Side-chain replacements in a minibinder against a ChrR-like cupin

The target, a bacterial ChrR-like cupin domain-containing protein: MDIEGFGTPIDPDRIEWVETPGGNSTKVLRVSEETGSYTALFKAEKGTVNPPHIHLGPADFYVLSGRMDYRGGSSKAGDWIYEPNGAVHEATSHPEETVYLANVHGAIAFYGEDPGDGSERPIVGISDWRGMKAIQDLQKTTG

The starting binder, 64 residues long: MTAKEIAEKGDYESIELSYRADRFTNYSNIAKVDGDRYYFSITYNKTKNGEVKPSYHDLLTLKI

Here is the predicted structure of the unmutated complex.
Amino acid sequence: MDIEGFGTPIDPDRIEWVETPGGNSTKVLRVSEETGSYTALFKAEKGTVNPPHIHLGPADFYVLSGRMDYRGGSSKAGDWIYEPNGAVHEATSHPEETVYLANVHGAIAFYGEDPGDGSERPIVGISDWRGMKAIQDLQKTTG
Amino acid sequence: MTAKEIAEKGDYESIELSYRADRFTNYSNIAKVDGDRYYFSITYNKTKNGEVKPSYHDLLTLKI
């Protein structure tokens, strides 16, 4: 089986962004079905708030531009953030348009609203390799 | 169109288990609605009383 593009540099400027709900856009660089991991560039529009979530595998994020606020702090261009397996944190907010590189080694499960009956907040969304593969299949490259 | 509307209206082409945990199970789905194909997820959450309730994933709904 030939693995097209393996080991070949990828120029993200030749990949068009795929818009996703919630003010985010994505360029997928790598998806691993075998390990359930992925690498992508994410762009959050100014004012985007992403829901609270749990990491069901470790992830790291490198901020290329803009700002990501959570955990009582702020990350900006040049900052690197590590989320260990099992990490839970509140919503992330973007006071300005933000572009960041993500290496994610497992699913990210997003929490919904507190149901108000003592139950734990429901999982209302999952970002995983299957979703990233679907995005990768849609994304266009330009010459 | 929302993932719930797609799930209610769509002619499902595939359903795959994507993740299973003690308190929730997620399925990835592809459905056709009006000639378009949608990739979306349904998460079945277990409440404190043992009830199972669905949530539909607008965050992962993609028109393909």

The site centred on a target loop, Asp117 to Ile123, and the strand following it, Val124 to Ser127. Nearby lay a helix bearing Arg130 and Ala134, and a patch around Pro21, Pro51 and Phe110. The binder met this surface with four strands and their loops. All structures and binding changes described here came from computational prediction, not experiment. Each trial altered the working design, the best so far, and was compared with it.

1. The replacements N26F and L59V were predicted to be deleterious. Binder Asn26 had rested against target Ile126, and binder Leu59 against target Phe110. The variant could not be placed reliably on the target, so no contacts explained the result, and the starting sequence remained the working design.

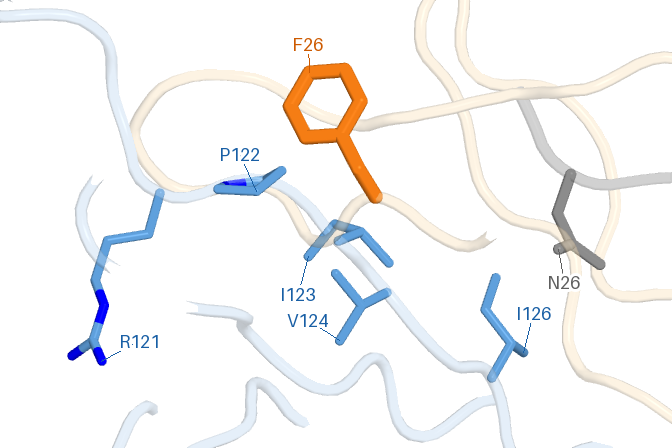
N26F overlaid on the earlier pose near target Arg121 to Val124 and Ile126, with the old side chain gray, the new one orange and target residues blue. The close-ups each come from a single predicted structure, whose polar contacts are dashed; the text follows the consensus of the predictions, so the two can differ.

2. Together, N29A and H57F were predicted to be strongly beneficial, and both were kept. Binder position 29 made no lasting contact either way. Binder His57 had touched target Val124 to Ile126, hydrogen-bonding to the Ile126 backbone. Phenylalanine gave up Ile126 but reached target Pro51 and Phe110, suggesting that a nonpolar ring suited this patch better. Among other shifts, binder Thr43 gained a hydrogen bond to the target's Val124 backbone.

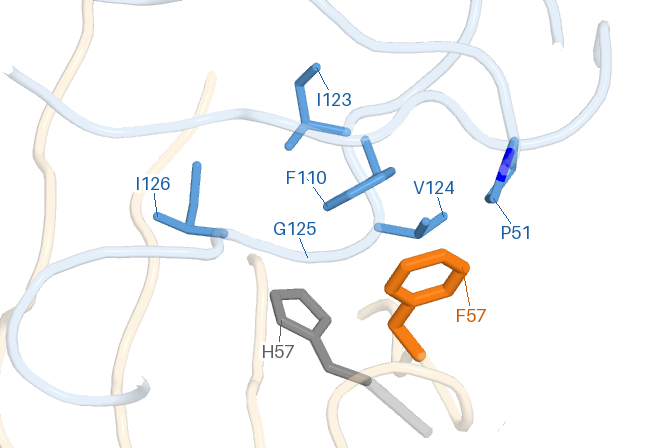
H57F with target Pro51, Phe110 and Ile123 to Ile126.

3. Y19M with L59H was predicted to be neutral, and neither was adopted. Binder Met19 retained target Leu56 and added Ile126, while binder His59 retained target Gly22 but lost Pro51. These gains and losses, with others elsewhere, may have cancelled.

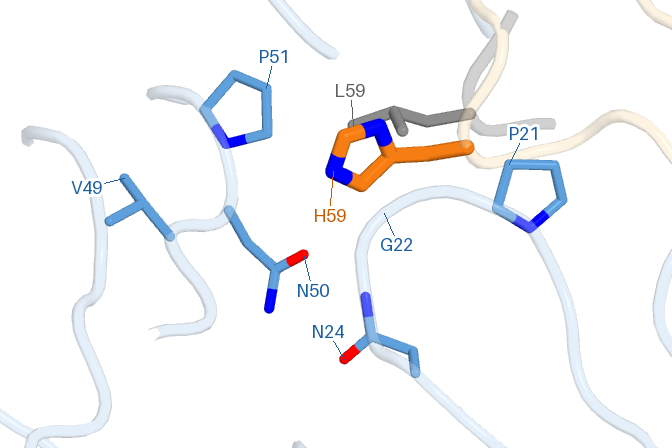
L59H near target Pro21, Gly22 and Val49 to Pro51.

4. S41N, L59E and T61V were predicted to be beneficial and entered the working design. Binder Ser41 had only grazed the target strand, whereas the longer asparagine lay against its Gly125 and hydrogen-bonded to its Ile126 backbone. Binder Glu59 kept leucine's contacts with target Gly22 and Pro51, and binder position 61 still just brushed target Pro21. The new bond was a plausible contributor, though it was not tested alone.

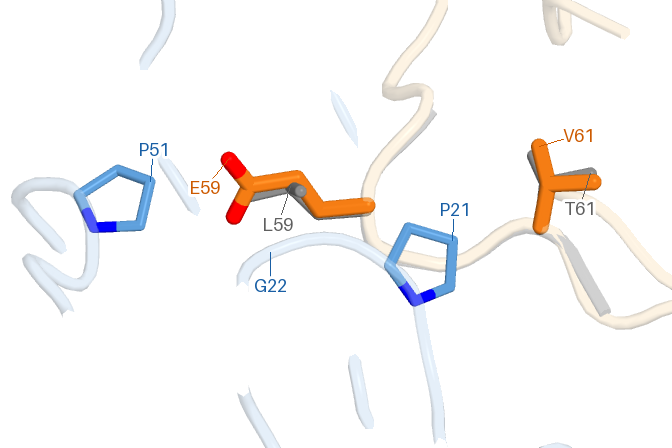
L59E and T61V beside target Pro21, Gly22 and Pro51.

5. The pairing of F24T and K48H was predicted to be deleterious and was dropped. Binder Phe24 had spanned target Ile123 and Ile126, but the smaller threonine reached only Ile123. Binder His48 added a hydrogen bond to target Ser119, yet lost lysine's bond to the target's Asp117 backbone and its packing against Gly118 and Ser119. Reduced coverage at either position could have been responsible.

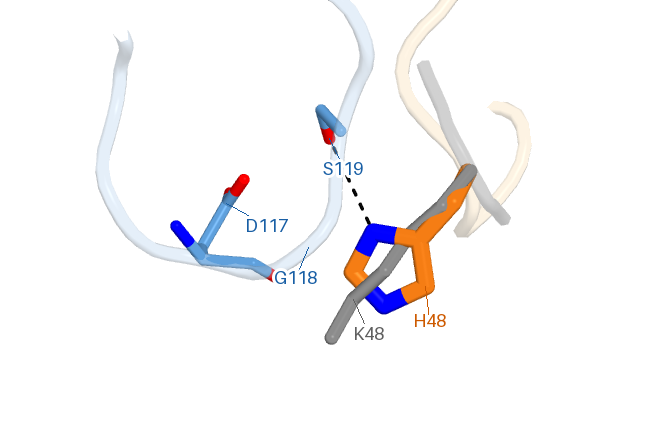
K48H with target Asp117, Gly118 and Ser119.

6. L17I, T47D and S55H were predicted to be beneficial, and all three were carried forward. Binder Ser55 had touched only target Val124; histidine's ring also covered Pro122. Binder position 17 lost a backbone hydrogen bond to target Arg130, and binder position 47 stayed at the fringe of target Ser119. The wider coverage, with a new contact between binder Glu59 and target Pro21, may have outweighed the lost bond.

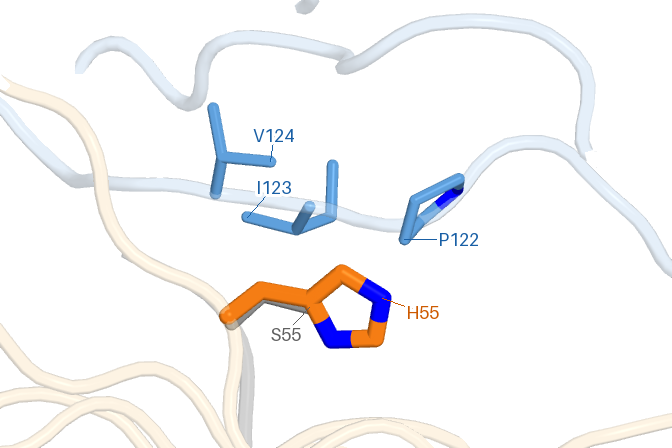
S55H beside target Pro122, Ile123 and Val124.

7. In combination, Y39F, T43F and N45V were predicted to be strongly deleterious and were discarded. Binder Tyr39 had hydrogen-bonded to the target backbone at Gly131, binder Thr43 at Val124 and Gly125, and binder Asn45 at Ile123. Each replacement removed a polar group, which probably sacrificed such bonds, but no dependable model of the complex emerged to confirm this.

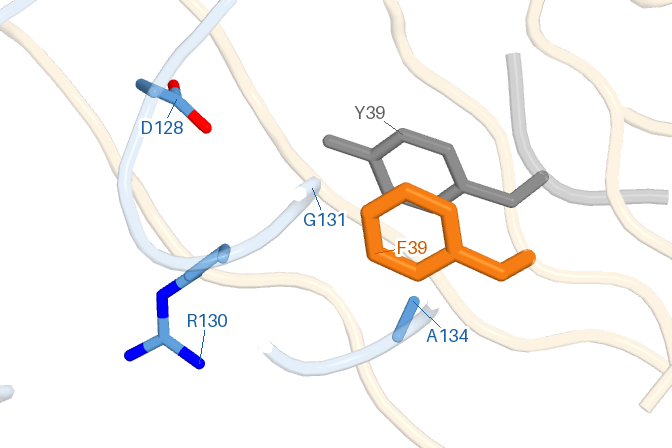
Y39F near target Asp128, Arg130, Gly131 and Ala134.

8. K48G, H55N and F57Y were predicted to be deleterious, so the working design stood. Binder Lys48 had lain along target Asp117 to Ser119, where glycine, lacking a side chain, had no stable hold. Binder Asn55 preserved histidine's contacts, while binder Tyr57 lost target Gly125 and brought a hydroxyl to a nonpolar patch. Both the released loop and the added polarity were possible costs.

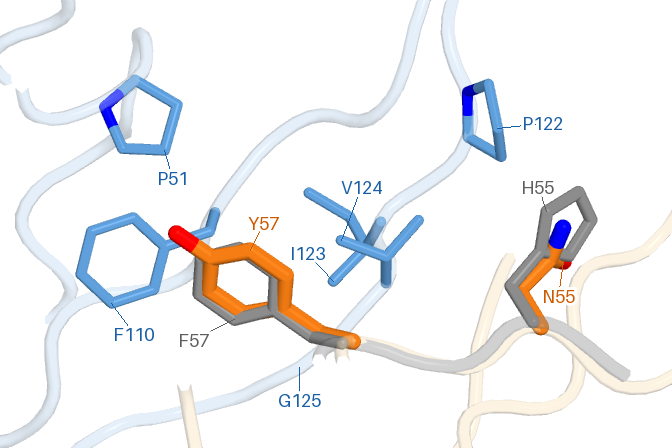
F57Y and H55N with target Pro51, Phe110 and Pro122 to Gly125.

9. For S28R with V61I, the effect was predicted to be neutral, and the pair was left out. Binder Ser28 had hardly met the target; arginine formed a salt bridge with target Asp128 and hydrogen-bonded to the Ile126 backbone. Binder Ile61 remained peripheral. However, binder Tyr39 lost its packing against target Arg130 and its bond to Gly131, perhaps offsetting the gains.

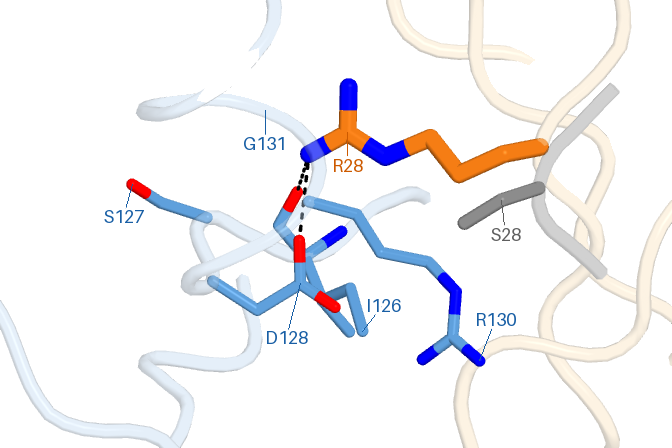
S28R near target Ile126 to Asp128, Arg130 and Gly131.

10. Y19G, R23L and Y39R were predicted to be strongly deleterious and were rejected. Binder Tyr19 had covered target Leu56 and Ile126, which glycine all but abandoned. Binder Leu23 still touched target Glu120 but could not replace arginine's salt bridge. Binder Arg39 merely skimmed the helix that tyrosine had gripped, possibly repelled by target Arg130.

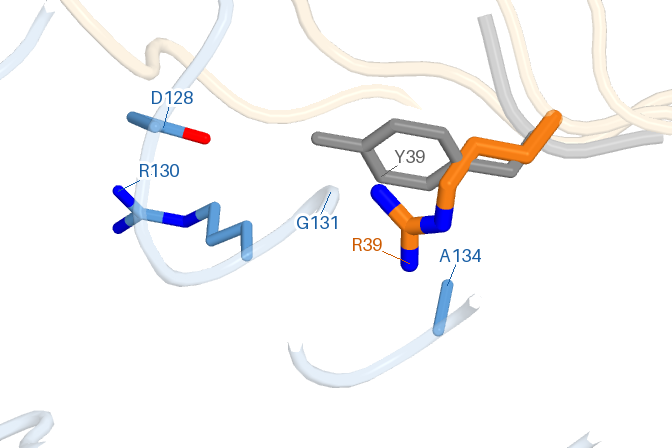
Y39R with target Asp128, Arg130, Gly131 and Ala134.

11. H55S, F57H and E59L, all returns to starting residues, were predicted to be deleterious and were not kept. Binder Ser55 lost target Pro122. Binder His57 lost target Pro51 and Gly125, despite a new bond between its backbone and that of Val124. Binder Leu59 exchanged target Gly22 for Pro51. The result fitted the idea that broad ring packing mattered at binder positions 55 and 57.

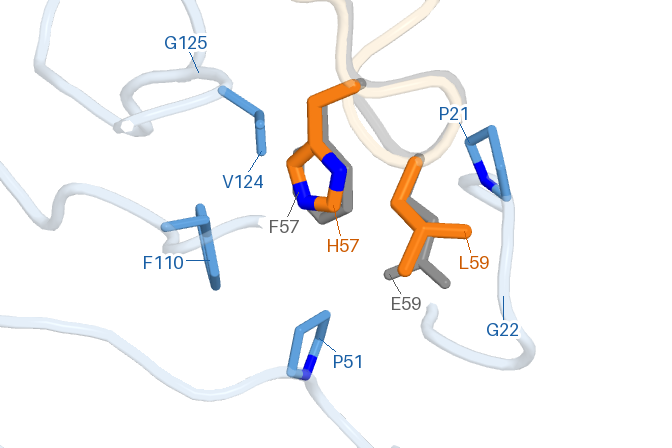
F57H and E59L among target Pro21, Gly22, Pro51, Phe110, Val124 and Gly125.

12. The set E16D, F24Y and E59R was predicted to be deleterious, leaving the working design unchanged. Binder Asp16, one carbon shorter than glutamate, lost the salt bridge to target Arg130. Binder Tyr24 kept target Ile123, and binder Arg59 left target Pro21 while hydrogen-bonding to Asn50 and the Gly22 and Val49 backbones. The extra bonds apparently did not repay the losses.

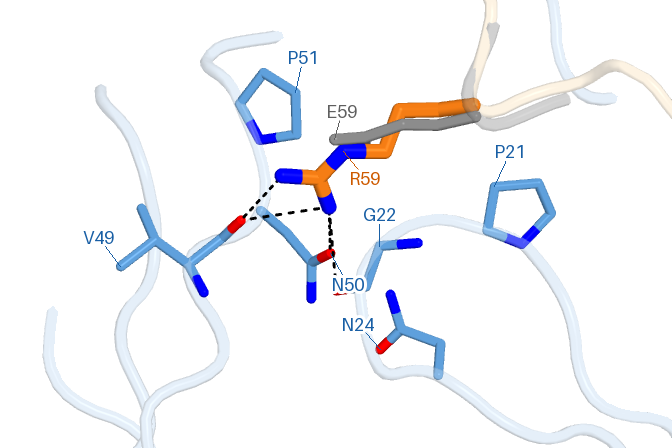
E59R near target Pro21, Gly22 and Val49 to Pro51.

13. Y19V, F24I and N45Q were predicted to be strongly deleterious and were set aside. Binder Tyr19 had contacted target Leu56 and Ile126, and binder Phe24 and Asn45 had both engaged target Ile123. The variant's placement was too uncertain to interpret, so blaming the lost rings or the lengthened amide remained conjecture.

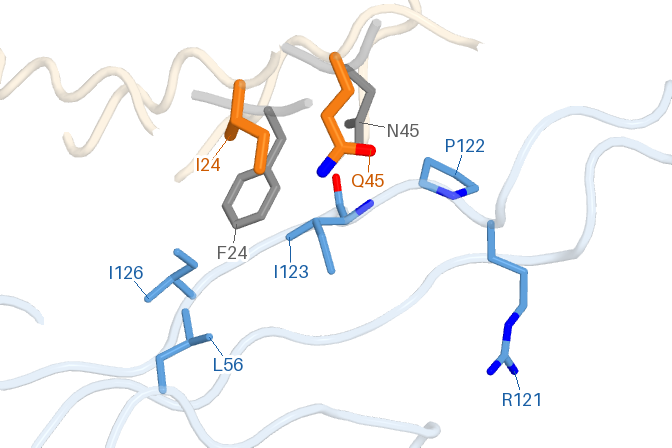
N45Q and F24I overlaid on the earlier pose, with target Leu56, Arg121 to Ile123 and Ile126.

14. Made together, H55T, D58E and E59L were predicted to be strongly deleterious, and none was retained. Binder Thr55 lost histidine's hold on target Pro122 and Val124. Binder Glu58 made only glancing contact, as aspartate had, and binder Leu59 no longer sat firmly on target Pro21 and Gly22. Binder Asn41 and Thr43 also lost contacts along the target strand, suggesting that the disturbance reached the centre.

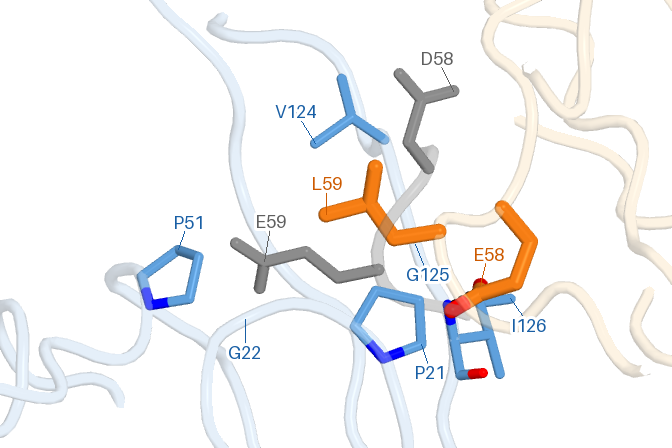
E59L and D58E with target Pro21, Gly22, Pro51 and Val124 to Ile126.

15. R23Y, A29N and H55S were predicted to be strongly deleterious and were not adopted. Tyrosine lacked the charge that had paired binder Arg23 with target Glu120, and serine lacked the ring with which binder His55 had reached target Pro122. Binder Ala29 had made no regular contact. With no trustworthy arrangement of the complex, the cause stayed open.

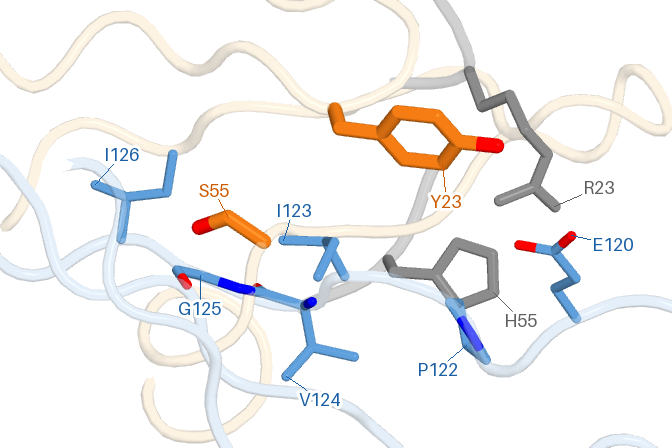
R23Y and H55S overlaid on the earlier pose, near target Glu120 and Pro122 to Ile126.

16. The replacements N45E, E59N and L60N were predicted to be strongly deleterious and were dropped. Binder Glu45 lost the bond to the target's Ile123 backbone, perhaps because a carboxylate cannot donate a hydrogen bond as an amide can. Binder Asn59 only grazed its former partners. Binder Asn60 traded leucine's packing on target Gly125 and Ile126 for hydrogen bonds to Ser127 and the Ile126 backbone, which seemingly did not compensate.

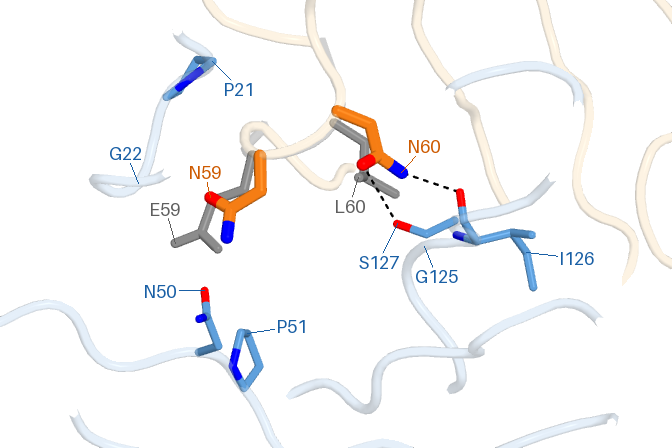
E59N and L60N with target Pro21, Gly22, Asn50, Pro51 and Gly125 to Ser127.

The best design overall was the one from trial 6: MTAKEIAEKGDYESIEISYRADRFTNYSAIAKVDGDRYYFNITYNKDKNGEVKPHYFDELVLKI

Together, its replacements L17I, N29A, S41N, T47D, S55H, H57F, L59E and T61V were predicted to be strongly beneficial relative to the start, and its interface was modelled with confidence.

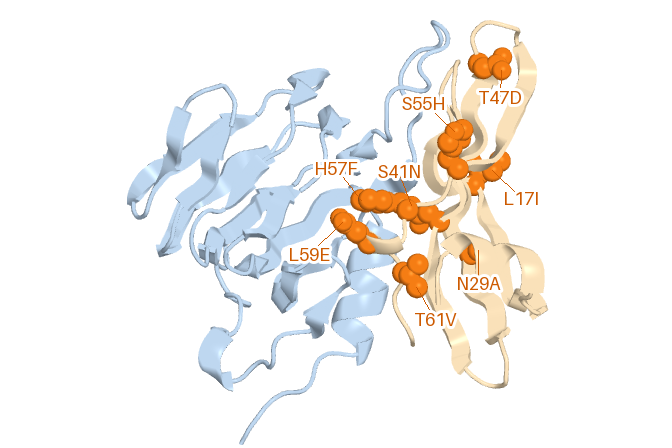
The whole final complex, with the target pale blue, the binder pale orange and side chains that differ from the start as orange spheres.

Because replacements always came in groups, the preferences at single positions were inferences. At the centre, the predictions favored compact polar side chains, binder Asn41, Thr43 and Asn45, hydrogen-bonded to the target backbone from Ile123 to Ile126. Around these they favored rings: binder Phe57 on target Pro51 and Phe110, binder His55 on target Pro122 and Val124, binder Tyr19 and Phe24 on target Leu56, Ile126 and Ile123, and binder Tyr39 on the helix. Binder Leu60 added nonpolar cover over the strand.

At the edges, they favored long charged side chains, with binder Glu16 and Arg23 pairing with target Arg130 and Glu120, and binder Lys48 lying along the target loop. They disfavored combinations that removed the rings, made binder positions 57 or 60 more polar, broke the salt bridges or altered binder Thr43 and Asn45. New hydrogen bonds brought no assured predicted gain when established contacts were lost alongside them.